Designing a minibinder against DNA polymerase III subunit chi

The target is DNA polymerase III subunit chi from Pseudomonadota.

Target sequence: MGDVYFYHLTRSPLEVTLPMLVERSLRAGWHVAIRARDRERLGWLDEKLWLGPDDGFLAHGIAGGPHDALQPVLLTTGQERANDAQCLMAVDGAAVNASECADLARVCILFDGNDAAAVDRARGQWKELTDAGAGAQYWSEEGGGWRKKAEKQPG

Starting binder sequence: LPKKKKYLVYFELETGLRGTAPPLLALSPAEARRMGEKKLRAFFKLARVPYPKKMKVNVYQLPN

A model of the two together, with the target as the first chain:
Amino acid sequence: MGDVYFYHLTRSPLEVTLPMLVERSLRAGWHVAIRARDRERLGWLDEKLWLGPDDGFLAHGIAGGPHDALQPVLLTTGQERANDAQCLMAVDGAAVNASECADLARVCILFDGNDAAAVDRARGQWKELTDAGAGAQYWSEEGGGWRKKAEKQPG
Amino acid sequence: LPKKKKYLVYFELETGLRGTAPPLLALSPAEARRMGEKKLRAFFKLARVPYPKKMKVNVYQLPN
Repeated sequence: MGDVYFYHLTRSPLEVTLPMLVERSLRAGWHVAIRARDRERLGWLDEKLWLGPDDGFLAHGIAGGPHDALQPVLLTTGQERANDAQCLMAVDGAAVNASECADLARVCILFDGNDAAAVDRARGQWKELTDAGAGAQYWSEEGGGWRKKAEKQPG
Repeated sequence: LPKKKKYLVYFELETGLRGTAPPLLALSPAEARRMGEKKLRAFFKLARVPYPKKMKVNVYQLPN
């Protein structure tokens, strides 16, 4: 029953922001599913997380193997949360269902704020999910930190 | 005086869980392995995953 969090990425790119959010989720005791829109984007993301950010470390598995349930962080293109993730992180325009916003502890949508098409897609996702009753928060990076810029109550 | 080199320290379990520590500056592959393994153990503790008894940690020296 949590809000959906929209992260407008500008100064900190996806490969910096995503590990930070995953670490916070793991510290909270949650498994994480990271959803990419298709297999090509999943491969790109796997490579970026494999190389890691300069000051972070993010181990992960890729969905489709026999041990998905054991993965604390699982990369997927599907709607199934094979690792029973309580936290969903959708990147690169991956779809998010309103039911996931209602059922999960945390849903995050990360999008490239420097890409007009990505911003438009995120705006559409915001409208779709809030029209369906989800609460939502919009976050952007200003003055060296993340700030909540907008909020809509559930219902 | 010996110069530090850059290393990647990484693992991949048969379960498919895999990861790479951020590039490490170390005087030797052995030092890099110790530094990287410390970060790996911290992650396993954070994620509440038991650290394998026979953990295979790989070290690769990056070009200058």

All structures and outcomes here are computed by a prediction model, not measured.

What happens when Phe43→Met is made in the binder's helix? Predicted binding is weaker, and the starting design remains the template. Phe43 rests against the target's Leu26, Phe57 and Ala59, whereas the methionine variant cannot be placed reliably. Both side chains are hydrophobic, so this patch may prefer a broad, rigid ring to a flexible chain.

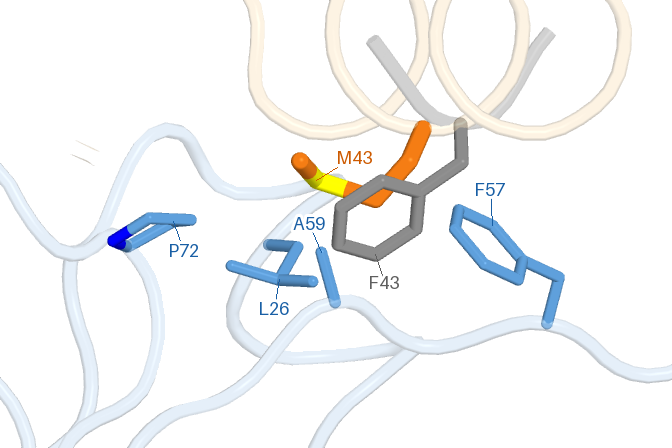
Phe43→Met, with the old side chain gray, the new one orange, and target residues Leu26, Phe57, Ala59 and Pro72 blue. Only one of the repeated predictions is pictured each time, with dashes for its possible hydrogen bonds; the text goes by what most predictions agree on, which may be fewer bonds.

How does Tyr10→Gln, in the binder's first strand, fare? The modelled interface improves greatly, and this variant becomes the template. Tyrosine lies against the target's Trp50. Glutamine keeps that contact and adds a hydrogen bond to the Trp50 backbone. Its amide plausibly suits a site offering both a ring and an accessible peptide group, though contacts elsewhere also shift.

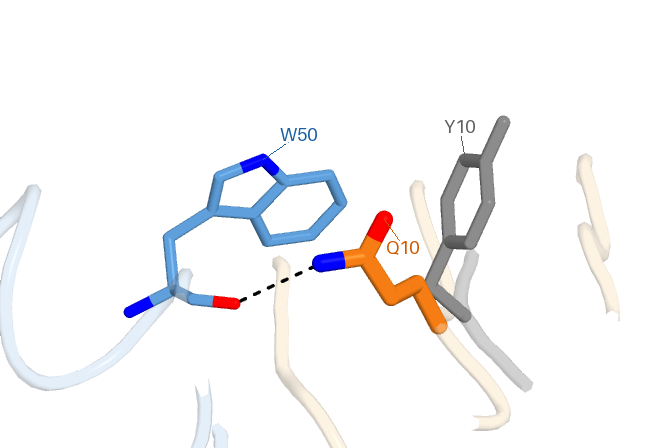
Tyr10→Gln beside the target's Trp50.

What about Thr20→Gly + Leu27→Arg, in the second strand and a loop? Predicted binding is stronger, and both replacements enter the template. Thr20 touches the target's Gly52 and hydrogen-bonds to the backbone of its Trp50, while Gly20 bonds backbone to backbone with target Leu49. Removing the side chain may let the strand settle closer. Binder position 27 has no steady target contact before or after, but the trial cannot separate the two effects.

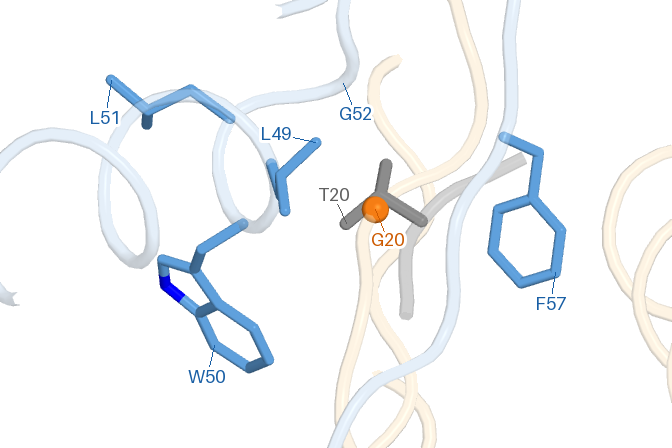
Thr20→Gly with target residues Leu49, Trp50, Leu51, Gly52 and Phe57.

Where does Leu8→Phe + Arg18→Gln, one replacement in each of those strands, leave the design? It is much less likely to bind, by the model. Arg18 forms a salt bridge with the target's Asp46 and lies against its Trp50 and His60. Glutamine retains the Trp50 contact and a backbone bond to His60, but has no charge for the bridge. Binder position 8 meanwhile trades target Leu51 for Trp50. The lost charge pair is a likely contributor.

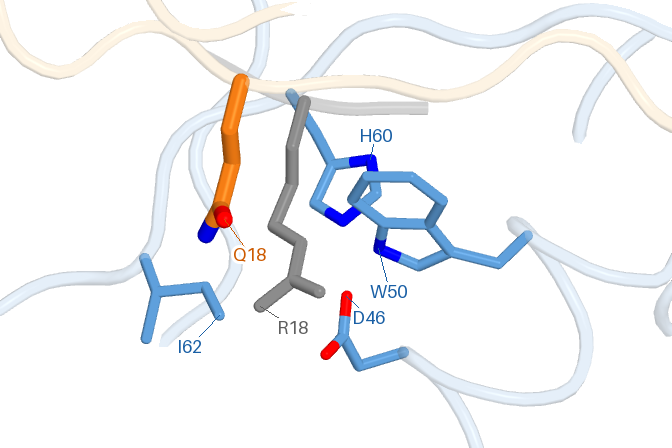
Arg18→Gln with target residues Asp46, Trp50, His60 and Ile62.

What follows from Phe11→Arg + Phe43→Val, in the first strand and the helix? The modelled interface deteriorates sharply. Both phenylalanines touch the target's Phe57, and the variant has no dependable bound arrangement. Putting a charge beside that ring could be costly, as could shrinking the side chain that covers the adjoining hydrophobic patch.

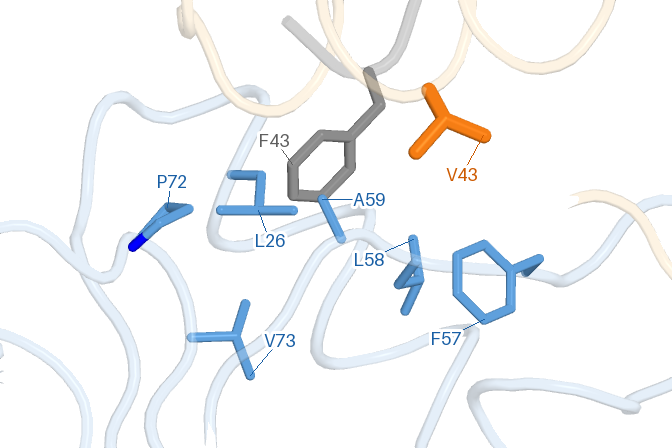
Phe43→Val with target residues Leu26, Phe57, Leu58, Ala59, Pro72 and Val73.

How does the model judge the strand replacements Glu12→Leu + Arg18→Ala? It predicts much weaker binding. Glu12 only grazes the target's Trp50, and leucine finds no lasting contact. Ala18 keeps backbone pairing with target His60 but gives up the Asp46 salt bridge and the packing on Trp50. This suggests that the backbone bond is only part of what arginine supplies.

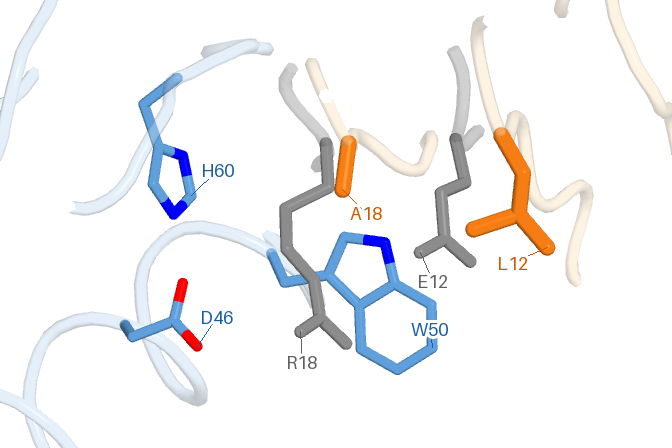
Glu12→Leu + Arg18→Ala with target residues Asp46, Trp50 and His60.

What does Gly20→Leu + Leu46→Trp do? The design becomes far less likely to bind, by the model, which cannot settle on a placement. In the template, Gly20 bonds to the backbone of target Leu49, and Leu46 on the binder's helix meets Glu23, Leu26 and Arg27 on a target helix. Both replacements add bulk, so crowding at either site is possible.

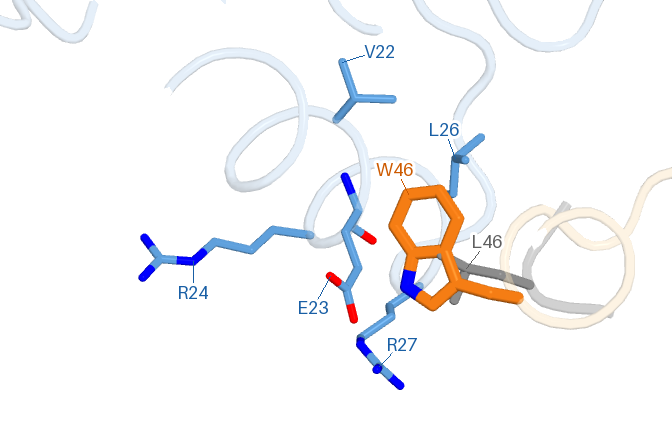
Leu46→Trp, overlaid on the template's pose, near target residues Glu23, Leu26 and Arg27.

And what of the loop replacements Pro23→Asn + Arg48→Asn? Predicted binding is essentially unchanged, and the template is kept. Pro23 only brushes the target's Gly52 and Asp54, while Asn23 hydrogen-bonds to Asp54. Arg48 bonds to the backbone of target Leu26 and Arg27, while Asn48 holds no steady contact. A gain may offset a loss, or neither may matter much.

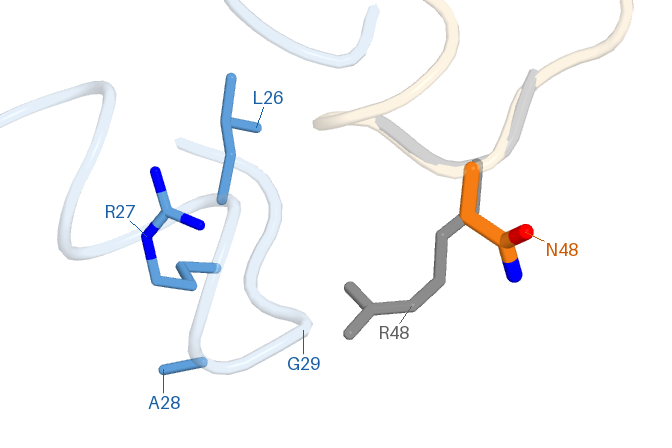
Arg48→Asn with target residues Leu26, Arg27, Ala28 and Gly29.

Which way does Gly16→Tyr + Leu40→Met, in the second strand and the helix, move the design? The modelled interface deteriorates markedly. Methionine touches the target's Phe57 as leucine does. Where Gly16 makes little contact, Tyr16 meets target His67 and bonds through its backbone to Gln71, but the binder's Thr15 loses those same contacts. Binder Gly20 also switches its backbone partner from target Leu49 to Trp50, so the strand may be seated less favorably.

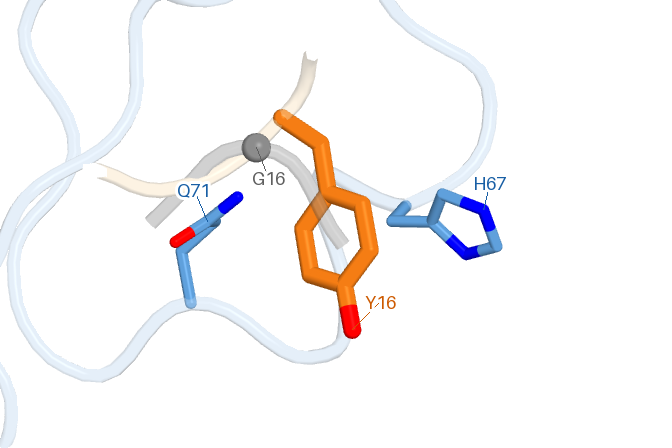
Gly16→Tyr with target residues His67 and Gln71.

What is the effect of Arg18→Glu alone? Predicted binding is far weaker, with no trustworthy complex to inspect. Arginine pairs with the target's Asp46, and glutamate would bring a negative charge to that negative partner. This trial isolates the position and, along with the glutamine and alanine variants, supports a preference for a long, positive side chain.

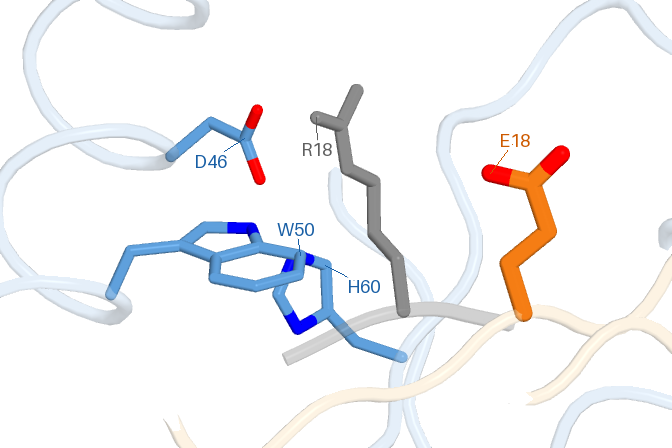
Arg18→Glu with target residues Asp46, Trp50 and His60.

How do the loops take Thr15→Gln + Arg48→Leu? By the model, binding becomes much less likely, and the binder's position is uncertain. Thr15 touches the target's His67 and makes a backbone bond to its Gln71, while Arg48 offers hydrogen bonds that a leucine side chain cannot. Because the earlier variant with Asn48 held level, losing those bonds seems an incomplete explanation. Gln15, or leucine itself, may fit poorly.

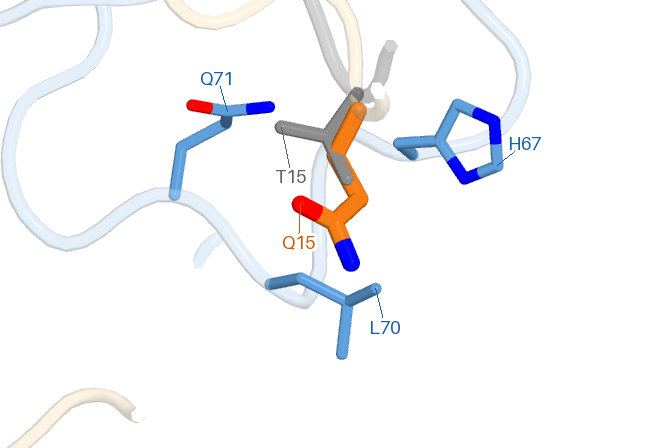
Thr15→Gln with target residues His67, Leu70 and Gln71.

What if the second strand carries Arg18→Tyr + Gly20→Asn? The modelled interface deteriorates severely, leaving no convincing placement. Tyrosine cannot reproduce the salt bridge to the target's Asp46, and asparagine adds a side chain where glycine pairs with the backbone of target Leu49. Either could account for the result.

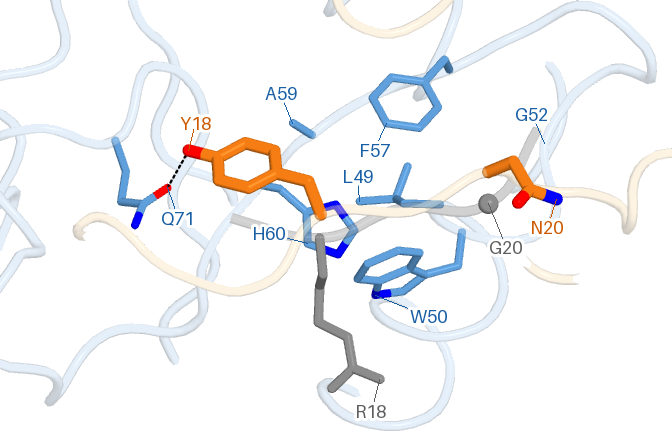
Arg18→Tyr + Gly20→Asn with target residues including Leu49, Trp50, Phe57 and His60.

How does Phe43→Met behave on the present template? Predicted binding is much weaker. This time the variant can be placed: methionine touches the target's Phe57, Leu58 and Ala59, but misses Leu26, Pro72 and Val73, which phenylalanine reaches. The ring seems to span separate stretches of the target chain, while methionine covers only one side of the patch.

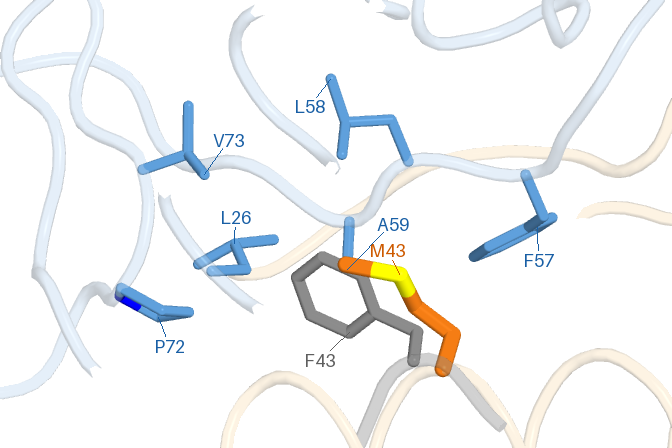
Phe43→Met with target residues Leu26, Phe57, Leu58, Ala59, Pro72 and Val73.

What comes of Gly19→Leu in the second strand? The model finds the design far less likely to bind and gives it no reliable pose. Gly19 lies lightly against the target's Leu49, Trp50 and the stretch from Phe57 to His60. Those neighbors probably leave no room for leucine. A residue with faint contacts can matter simply by being small.

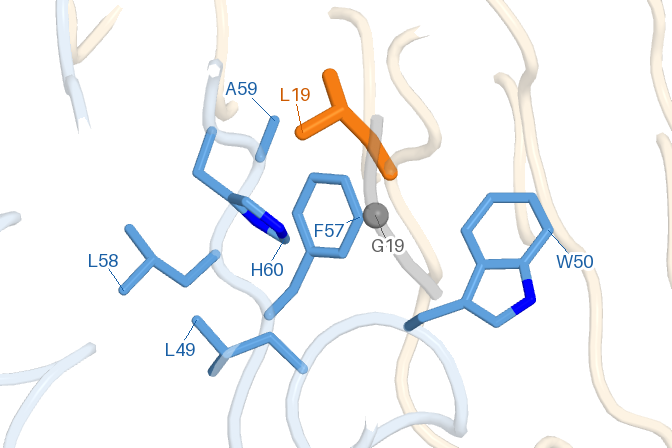
Gly19→Leu, overlaid on the template's pose, with target residues Leu49, Trp50 and Phe57 through His60.

And Gly16→Ser, on the same strand? Predicted binding is weaker. Both residues skim the target's His60 and Gly61, and serine loses only a faint approach to its Gln71. Some contacts even appear elsewhere, so the contacts do not explain the decline. Glycine's backbone freedom may be useful here, which would also fit the tyrosine variant.

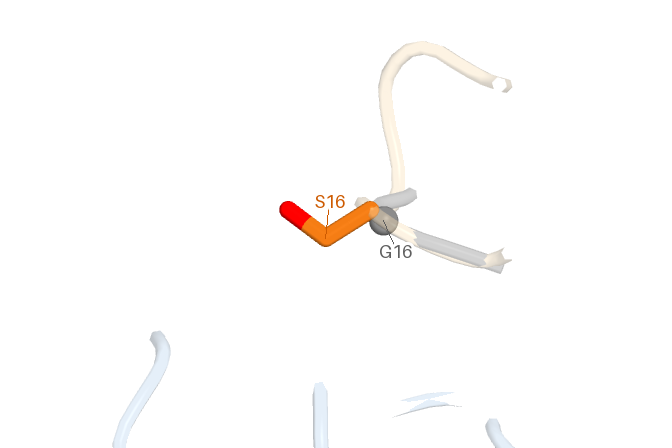
Gly16→Ser, with no target residue near enough to be drawn.

What happens with Leu17→Ala + Pro22→Thr, in the second strand and the loop after it? The modelled interface improves, and both replacements join the template. Ala17 keeps leucine's contact with the target's His60 but not with Ala59. Thr22 touches target Gly52, where proline touches Gly56. The binder's Glu12, Ala21 and Phe43 gain contacts with target Trp50, Phe57 and Leu58 respectively, though its Arg18 loses some packing. The binder may sit better overall, but neither replacement can be credited alone.

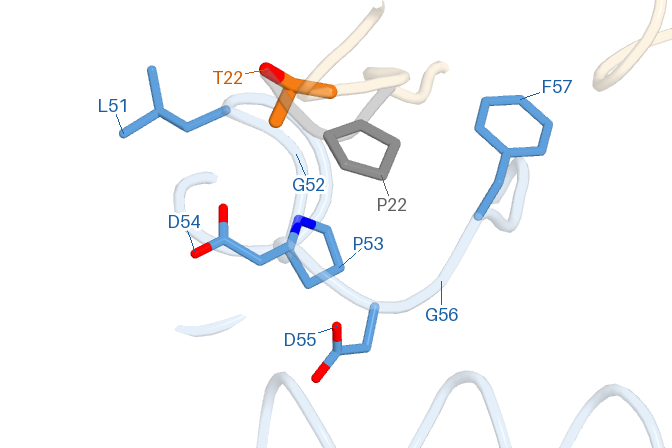
Pro22→Thr beside target residues Leu51 through Phe57.

How does Gln10→Tyr + Ala47→Ile compare with this template? Predicted binding is far weaker, and no clear pose emerges. Tyrosine removes the amide that bonds to the backbone of target Trp50, undoing an earlier gain. On the binder's helix, Ala47 sits against the target's Leu26 and Pro72 and makes a backbone bond to its His31. Branched isoleucine might crowd that site, although the reversal alone could suffice.

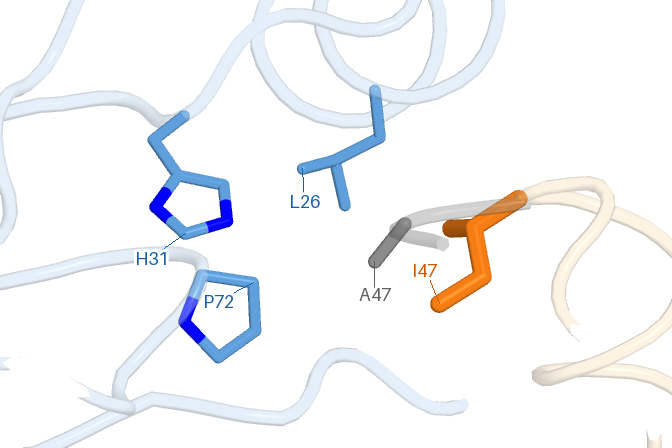
Ala47→Ile with target residues Leu26, His31 and Pro72.

What does the model make of Phe11→Asn + Glu14→Arg? It rates binding much less likely and cannot position the binder with confidence. Glu14, in a loop, scarcely reaches the target's His67, whereas Phe11 rests on its Phe57. Both trials that make position 11 polar fare badly, suggesting a need for hydrophobic packing, though each includes another replacement.

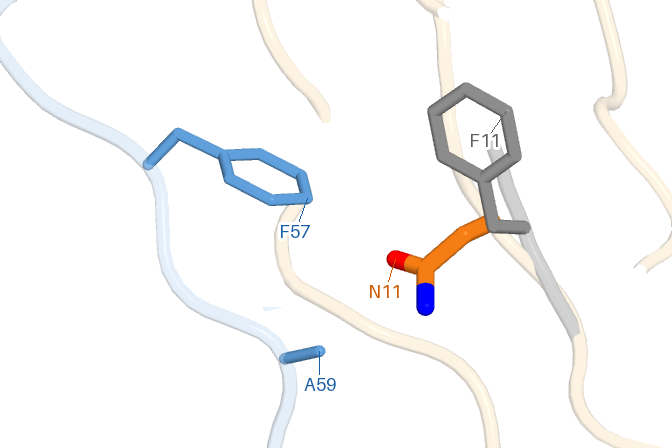
Phe11→Asn, overlaid on the template's pose, with target residues Phe57 and Ala59.

What does Phe43→Leu bring? The modelled interface deteriorates greatly. Leucine keeps the target's Leu26, Leu58 and Ala59 within reach but loses Phe57, Pro72 and Val73, and the binder's Leu46 loses contact with target Glu23 and Leu26. As with methionine and valine, hydrophobicity without the ring's breadth appears insufficient.

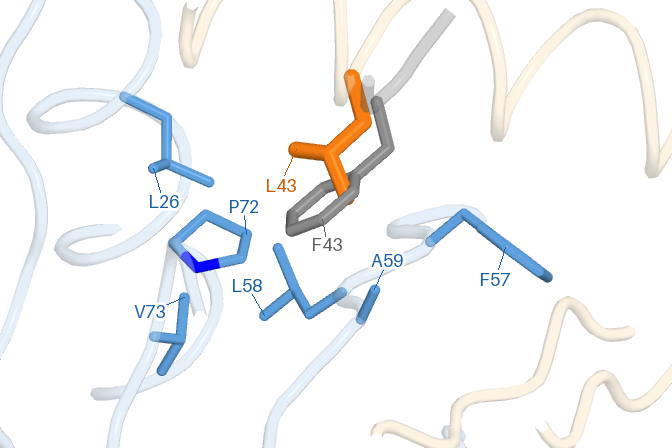
Phe43→Leu with target residues Leu26, Phe57, Leu58, Ala59, Pro72 and Val73.

The best design of the series carries Tyr10→Gln + Leu17→Ala + Thr20→Gly + Pro22→Thr + Leu27→Arg. Its interface is modelled with confidence, and its predicted binding is much stronger than that of the start.

Final binder sequence: LPKKKKYLVQFELETGARGGATPLLARSPAEARRMGEKKLRAFFKLARVPYPKKMKVNVYQLPN

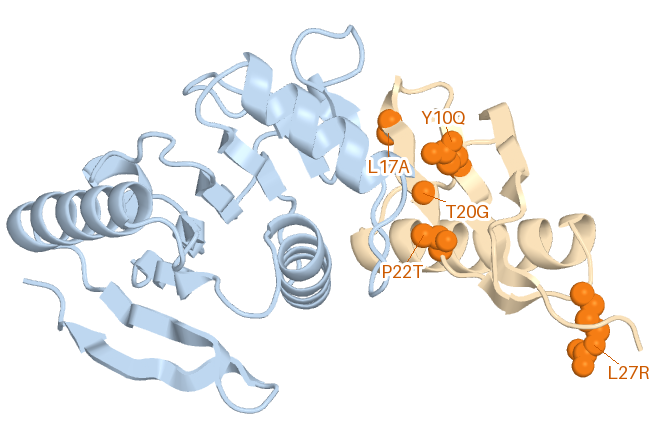
The whole final complex, with the target pale blue, the binder pale orange, and side chains that differ from the start as orange spheres.

What, then, does this target want from a binder? On the binder's helix, the predictions favor phenylalanine at position 43, spanning the target's hydrophobic patch around Leu26, Phe57, Ala59 and Pro72. The binder's Phe11, Leu40, Leu46 and Ala47 add nonpolar packing nearby, though none was tested alone. On the strands, the predictions favor arginine at 18 to pair with target Asp46, and glutamine at 10 to touch target Trp50 and bond to its backbone.

They also favor a slim second strand whose backbone can bond to the target's Leu49, Trp50 and His60. That means glycine at binder positions 16 and 19 and, on the evidence of paired replacements, glycine at 20 and alanine at 17 together with threonine at 22. By the model, the things to avoid are aliphatic substitutes for the ring at 43, loss or reversal of the positive charge at 18, and side chains in place of those glycines.